Side-chain requirements for a nanobody against a NarL/FixJ family response regulator

A largely helical surface that mixes exposed hydrocarbon with charge poses a double problem: a binder must cover the nonpolar patches without burying polar groups unpaired. The site examined here, on a DNA-binding NarL/FixJ family response regulator from Nonomuraea, set methionines, alanines and glycines among acidic residues and arginines. All structures and changes in binding described below were computational predictions, not experimental observations.

Target sequence, possibly a single domain: MTAIRVLIADDQADVRGAIMMILNGTDDIEVVGEAGDGEQAVTMARELRPDVVLMDVRMPRLDGVSAAGRLTGVCAVLILTTFATDEDASRARRAGVAGFLLKDTEATALVEAVRAAARGSG

Starting nanobody: EVQLQESGGGLVQAGGSLRLSCAASGSSLNHNLFGWYRQAPGKQREVVAVIVRERYILYVDSVKGRFTISRDNAKNTVYLQMNSLKPEDTAVYYCNVQDRYYPSEQEWGKGTLVTVSS

Backbone model:
């Protein structure tokens, strides 16, 4: 019934725009904010209280896995990134993220991962 | 308010080509995001292609290499060139525009039907 509220954190504005198009094109997901680095993502997530943060790993100031660790208990975090090492994946798993996806993930799978993360956070 | 008008749909045989156009009318479309979506009978609407500022383009895997999205900012028009069409591409194709800064402010076209016969 109520739209799933998503914050997108990625340092590439064009990537954020494309993700926003995909998510806002659904009936049940709304992008409520954007962050360009990990510190901004943490600050905005605490203020906006989204259901899900889509978090890139490689960002300036604070990487996305570290940011996810700071959001434990605040909201669900999905890591969505172009490139990740096995170490990044292990760190994300230890941080308790709701999921870890590469950006080449098919758009339908991205949408379903957001829905699943929102359900698990509730 | 932005208004969108799609054109270029029709009936085509498998392997053929069509070019869809989406003309946007209204003021203040400087940094809008454009995309093409499609809805086949009995299915949910799905993204086909998105273009951000003529630089970042994303395609759904099923059309990659066959479809090309482009935009002409001077004409406020977005295009979808569809080559090597398959029957599974049959759908109503919708143009979508979203405001870069107010993404809840989006508009949809009325759709144009593409039918690909085998």
């Amino acid at each position: 019934m109520t739209a799933i509220r998503v914050l997108i954190a990625d340092d590439q504005a064009d990537v954020r725009g494309a993700i926003m198009m995909i998510l806002n094109g659904t009936d049940d997901i709304e992008v409520v904010g954007e962050a360009g680095d990990g510190e901004q993502a943490v600050t905005m997530a605490r203020e906006l209280r989204p259901d899900v943060v889509l978090m890139d790993v490689r960002m300036p100031r604070l990487d996305g896995v570290s940011a996810a660790g700071r959001l434990t208990g605040v909201c669900a975090v999905l890591i969505l990134t172009t490139f990740a090492t096995d170490e990044d994946a292990s760190r994300a798993r230890r941080a308790g993220v709701a999921g870890f996806l590469l950006k080449d993930t098919e758009a339908t799978a991205l949408v379903e991962a957001v829905r699943a993360a929102a359900r698990g956070s509730g | 308010e932005v208004q969108l008008q799609e054109s270029g749909g029709g009936l085509v045989q498998a392997g053929g080509s069509l070019r869809l156009s989406c003309a946007a009318s209204g003021s203040s479309l400087n940094h809008n995001l454009f995309g093409w979506y499609r809805q086949a009978p009995g299915k949910q609407r799905e993204v086909v292609a998105v273009i951000v500022r003529e630089r970042y383009i994303l395609y759904v895997d099923s059309v990659k290499g066959r479809f090309t999205i482009s935009r002409d900012n001077a004409k406020n028009t977005v295009y979808l060139q569809m080559n090597s069409l398959k029957p599974e591409d049959t759908a109503v194709y919708y143009c979508n525009v979203q405001d870069r800064y107010y993404p809840s402010e989006q508009e949809w076209g009325k759709g144009t039907l593409v039918t690909v016969s085998s």

Numbering ran sequentially along each chain, without an antibody scheme. Initially, the nanobody's CDR2 lay over target residues from D14 to I22, while CDR1, CDR3 and the framework converged on the target's M21. Each candidate was made from, and compared with, the best design so far, termed the incumbent.

1. The first candidate combined F34Y in CDR1 with Y56R in CDR2. F34 had only grazed the target's M21, whereas Y56 had rested on its D14, V15 and A18. The pair ranked lower, with no reliable binding pose. Losing the ring that covered this helix may have mattered, but neither edit was isolated.

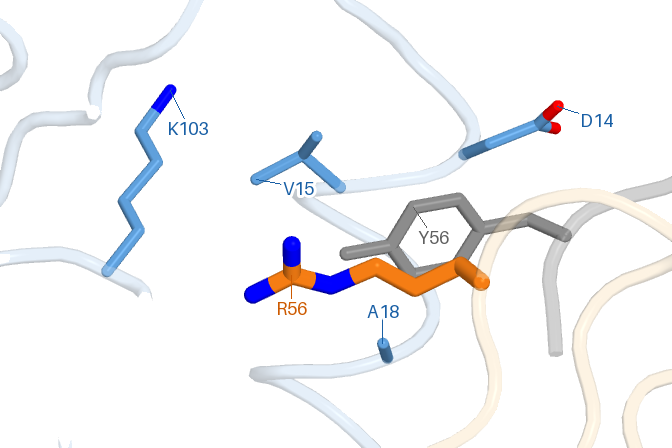
Y56R near target D14, V15, A18 and K103, with the old side chain gray, the new one orange and target residues blue. Only one of the repeated predictions is pictured each time, with dashes for its possible hydrogen bonds; the discussion ignores those that don't recur across predictions.

2. S104Y replaced a CDR3 serine that had no persistent target contact. This candidate ranked far higher and became the incumbent. The tyrosine lay against target M20, V31 and E34 and hydrogen-bonded to E34, while the binder's L33 replaced its P103 against M20. Tyrosine probably suited this patch because it offered both a broad nonpolar face and a polar tip.

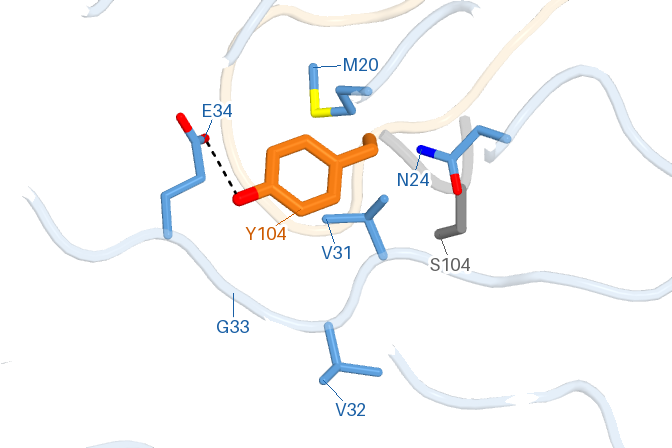
S104Y with target M20, N24, V31, V32, G33 and E34.

3. N96T and Y102R both altered CDR3, where N96 had brushed the target's M21 and Y102 had leaned on its V32. The candidate ranked far lower and could not be placed confidently. Arginine may have been a poor partner for valine, although the branched threonine could also have disturbed the loop's base.

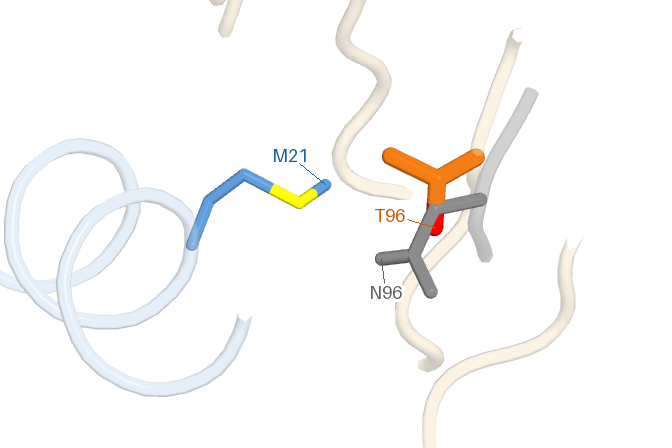
N96T beside target M21.

4. Also in CDR3, D99I replaced a residue in marginal contact with target M20, and Q106E one hydrogen-bonded to the backbone of target N24. Together they ranked far lower, leaving no dependable pose. Glutamate lacks the amide's hydrogen-bond donor, a plausible liability, though D99I may have contributed.

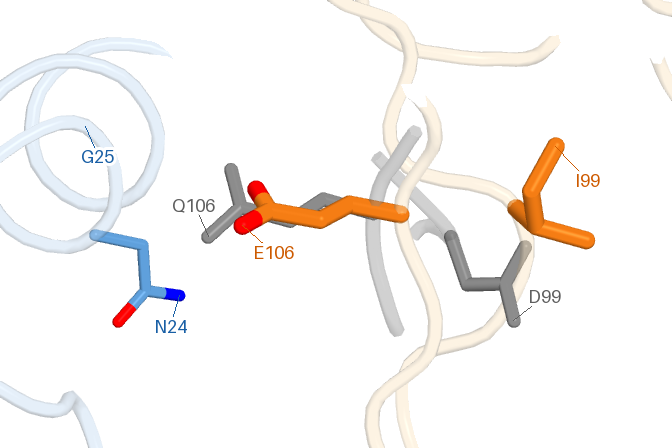
Q106E and D99I, with the variant laid onto the earlier design's pose, near target N24 and G25.

5. Y104L exchanged the tyrosine on target M20, V31 and E34 for an aliphatic residue. The result ranked far lower, and its placement was uncertain. Hydrophobicity alone was apparently insufficient, since leucine has neither the ring's reach nor a hydroxyl for the glutamate.

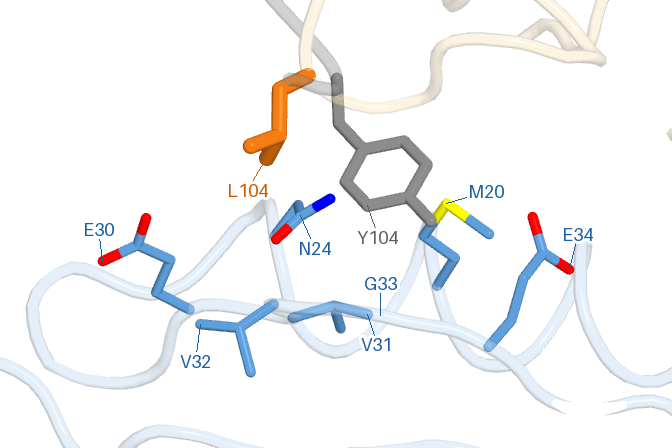
Y104L among target M20, N24 and E30 to E34.

6. V52L enlarged a CDR2 residue seated on target D14, G17 and A18, while Y102D replaced the ring on target V32. The combination ranked far lower, without a credible pose. Leucine might have crowded the helix, or aspartate might have suited the valine poorly; the causes could not be separated.

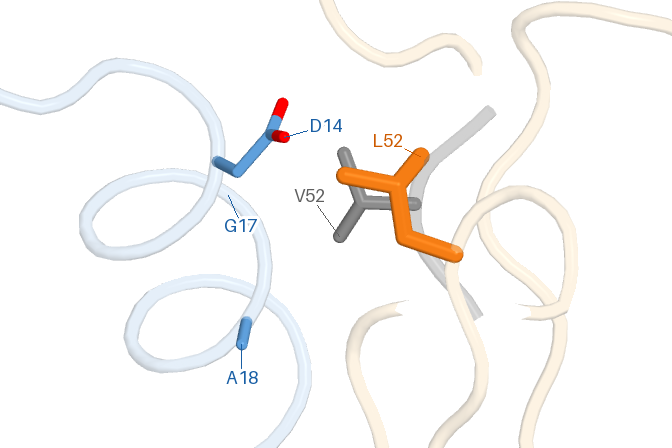
V52L against target D14, G17 and A18.

7. Y104N put a small amide in place of the ring that spanned target M20, V31 and E34. It ranked far below the incumbent. Asparagine only skimmed the target's E30, and the binder's L33 lost target M21, although its N96 and P103 gained contacts. Polarity without reach seemed no more adequate than leucine's hydrophobicity.

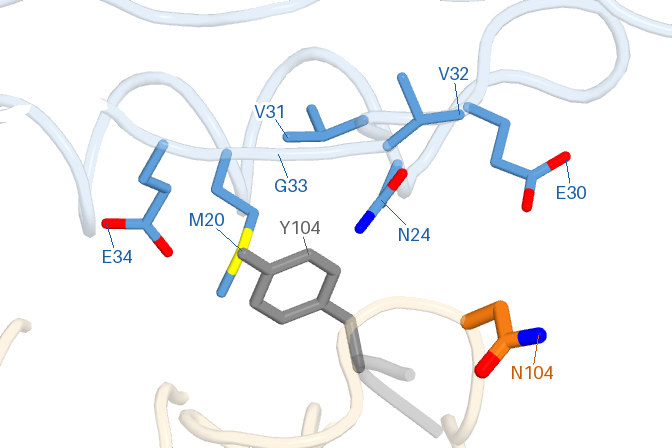
Y104N among target M20, N24 and E30 to E34.

8. R100W replaced a CDR3 arginine that, despite lying near the target's like-charged R16, had formed a salt bridge with its E34 and a hydrogen bond to its A13 backbone. This candidate ranked far lower. Tryptophan merely rested on A13, suggesting that bulk could not replace those polar interactions.

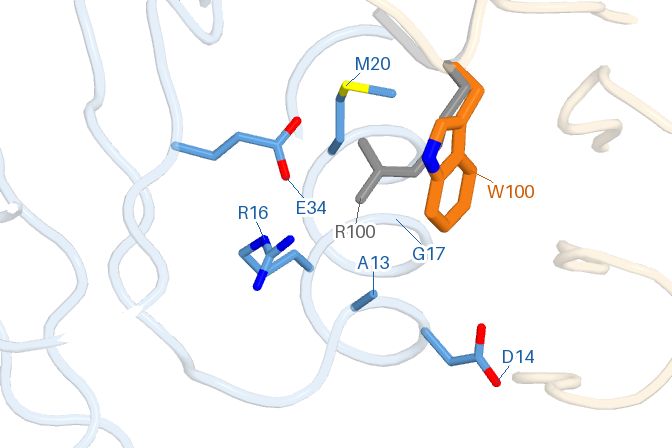
R100W with target A13, D14, R16, G17, M20 and E34.

9. R53S shortened a CDR2 residue that had formed a salt bridge with target D14. The edit ranked higher and was carried forward. Serine hydrogen-bonded to the same aspartate, while the binder's V50 lost contact with target A18. The contacts did not explain the gain, though a short donor may cost less to immobilize than a flexible arginine.

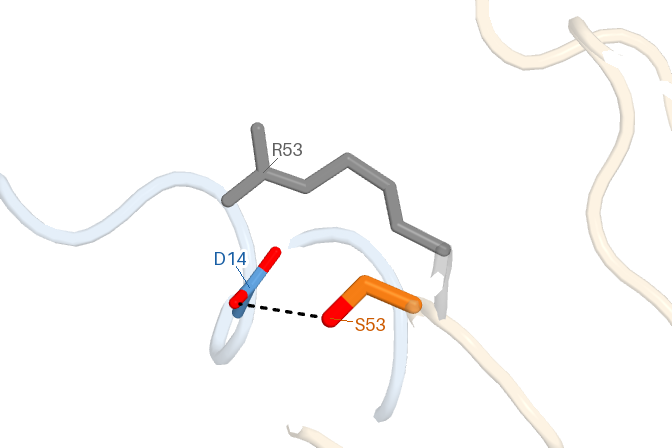
R53S beside target D14.

10. L33V trimmed the CDR1 leucine lying across target G17, M20 and M21. The candidate ranked far lower, and no trustworthy pose emerged. Valine, shorter and branched nearer the backbone, probably could not fill the space over the glycine and methionines.

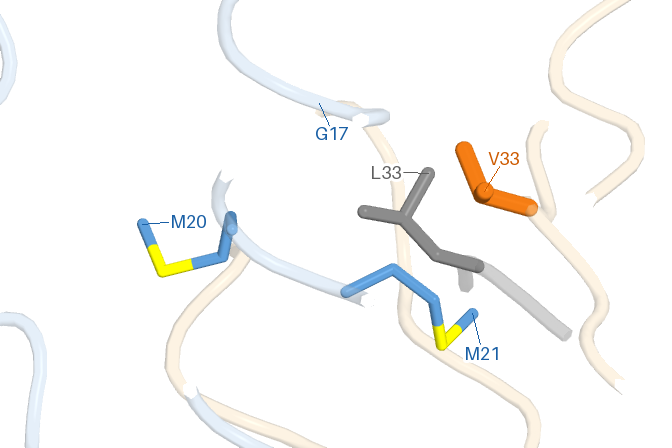
L33V facing target G17, M20 and M21.

11. R100K conserved the charge of the arginine linking target E34 and the A13 backbone. It ranked far lower. Lysine held no stable contact, and neighbouring interactions shifted, with the binder's Y104 leaving target M20 for V32 and G33. The position therefore appeared to need the guanidinium group's spread of donors as well as its charge.

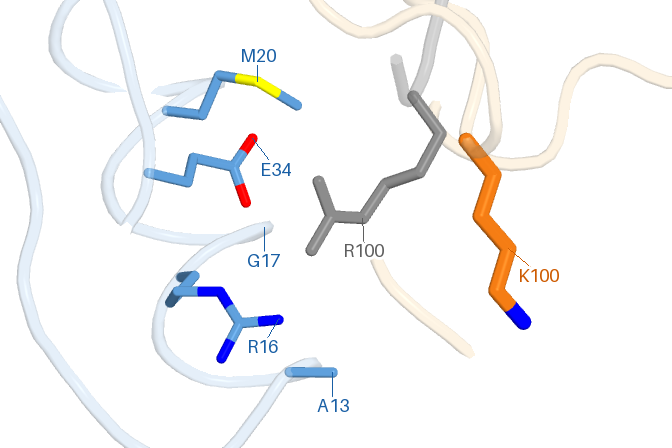
R100K with target A13, R16, G17, M20 and E34.

12. L33Y enlarged the residue on target G17, M20 and M21, and Y59I replaced a CDR2 residue with no regular target contact. The pair ranked lower. Y33 kept the leucine's partners and I59 remained unengaged, but the binder's R100 lost its bonds to target A13 and E34. The larger ring may have displaced that arginine, although an indirect effect of Y59I was not excluded.

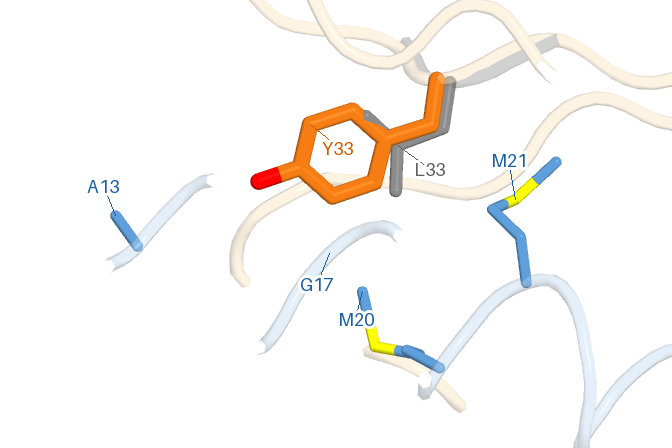
L33Y near target A13, G17, M20 and M21.

13. V50L and L58Y enlarged CDR2 residues that touched target M21 and I22, respectively. Ranking higher, this candidate became the incumbent. Both residues kept their partners, and the binder's Q98 regained a hydrogen bond to the M21 backbone. Its L33 lost target G17 and M20, and its Y56 lost target V15. Fuller coverage of the nonpolar helix face was a plausible reason, but neither edit could be credited alone.

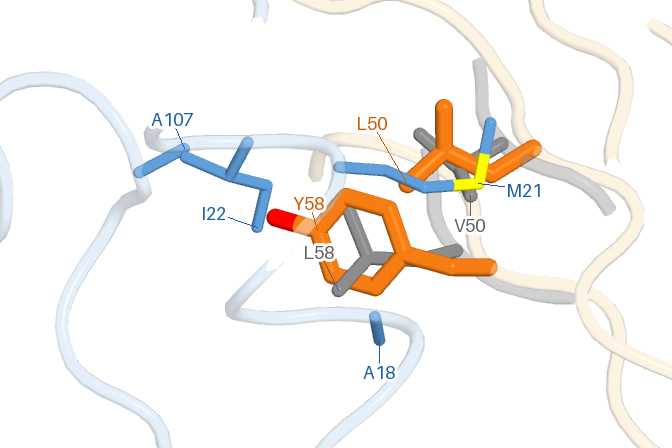
V50L and L58Y with target A18, M21, I22 and A107.

14. Y56F removed the hydroxyl from the CDR2 ring on target D14 and A18. The candidate ranked about level with the incumbent and was not adopted. Phenylalanine made the same contacts, implying that the hydroxyl contributed little.

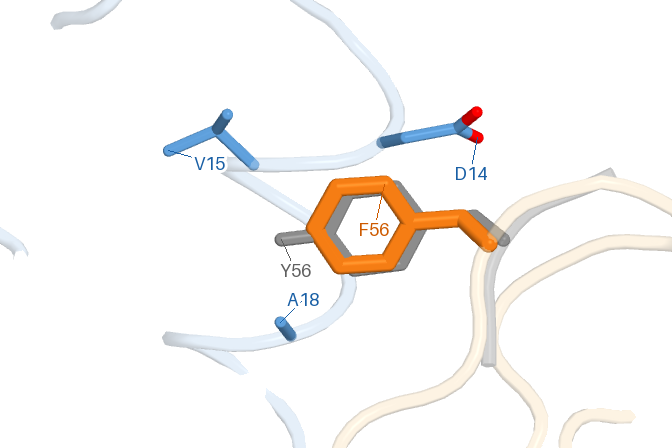
Y56F over target D14, V15 and A18.

15. Q98V replaced a CDR3 glutamine that both touched target M21 and hydrogen-bonded to its backbone. It ranked lower. Valine preserved the packing but not the bond; the binder's Y102 also lost target V32, and its Y104 lost target M20 and the hydrogen bond to E34. The glutamine may thus have helped hold the loop in position.

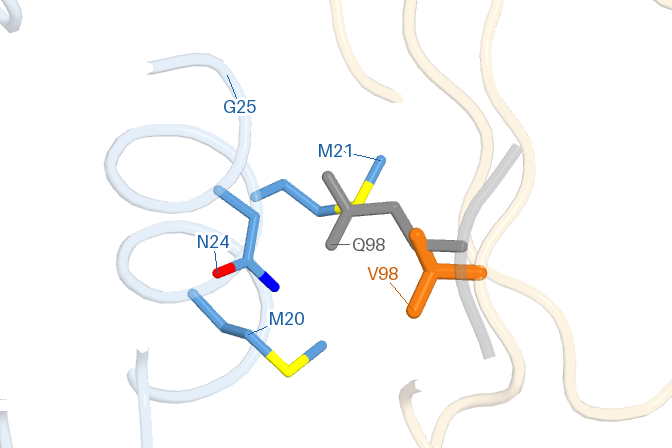
Q98V with target M20, M21, N24 and G25.

16. L33F enlarged the leucine on target M21, and R100Q neutralized the arginine bonded to target A13 and E34. This combination ranked far lower. F33 additionally reached target G17 and M20, and the binder's Y58 engaged target A107, but Q100 found no lasting partner and Y102 left target V32. Given the earlier substitutions at position 100, losing the arginine was the likelier cause, though it was not isolated here.

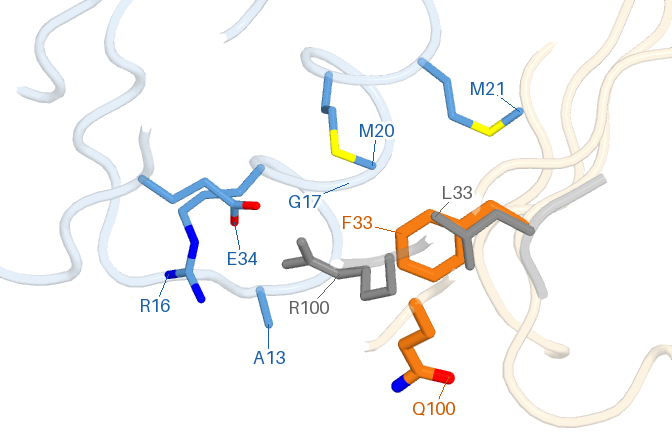
L33F and R100Q with target A13, R16, G17, M20, M21 and E34.

17. Y104L was revisited on the current incumbent, whose tyrosine still met target M20, V31 and E34. Again it ranked far lower and yielded no convincing pose. The intervening CDR2 edits had apparently not relieved the dependence on this tyrosine.

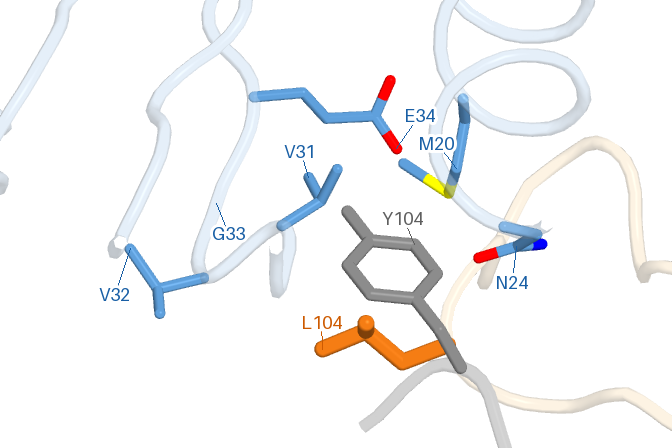
Y104L with target M20, N24 and V31 to E34.

The best design overall was candidate 13, which carried V50L, R53S, L58Y and S104Y. It ranked far higher than the starting nanobody, and its interface was predicted with confidence.

Final sequence: EVQLQESGGGLVQAGGSLRLSCAASGSSLNHNLFGWYRQAPGKQREVVALIVSERYIYYVDSVKGRFTISRDNAKNTVYLQMNSLKPEDTAVYYCNVQDRYYPYEQEWGKGTLVTVSS

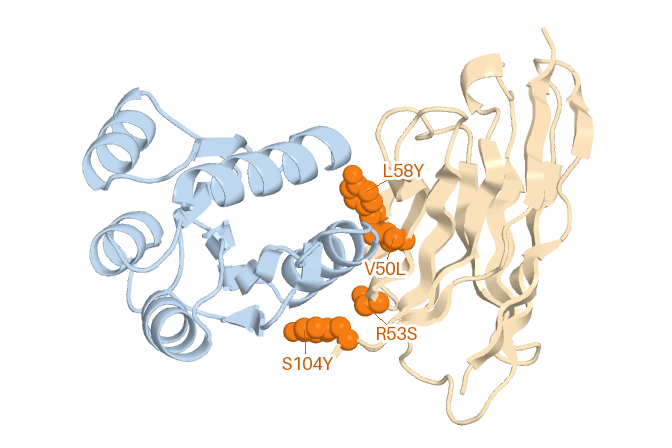
The final complex, with the target pale blue, the binder pale orange and side chains that differ from the start as orange spheres.

The predictions favored a binder that covered the target's nonpolar helix face and anchored CDR3 around the target's E34. Tyrosine at binder position 104 and arginine at 100 were the clearest preferences, with glutamine at 98 bonding to the target backbone. Over the helix, the favored arrangement was leucine at 33, an aromatic ring at 56, a small hydrogen-bond donor at 53, and leucine at 50 together with tyrosine at 58. The binder's V52, Y102 and Q106 also made contacts, but were edited only in pairs. Its framework residues Y37, Q44, R45, D61 and W108 completed the modelled interface and went untested.

The predictions disfavored smaller side chains at binder positions 104 and 33, a nonpolar replacement at 98, and every substitute tried at 100, even lysine. Paired edits also cautioned, less firmly, against rings at 33 and against charges at 56, 102 and 106.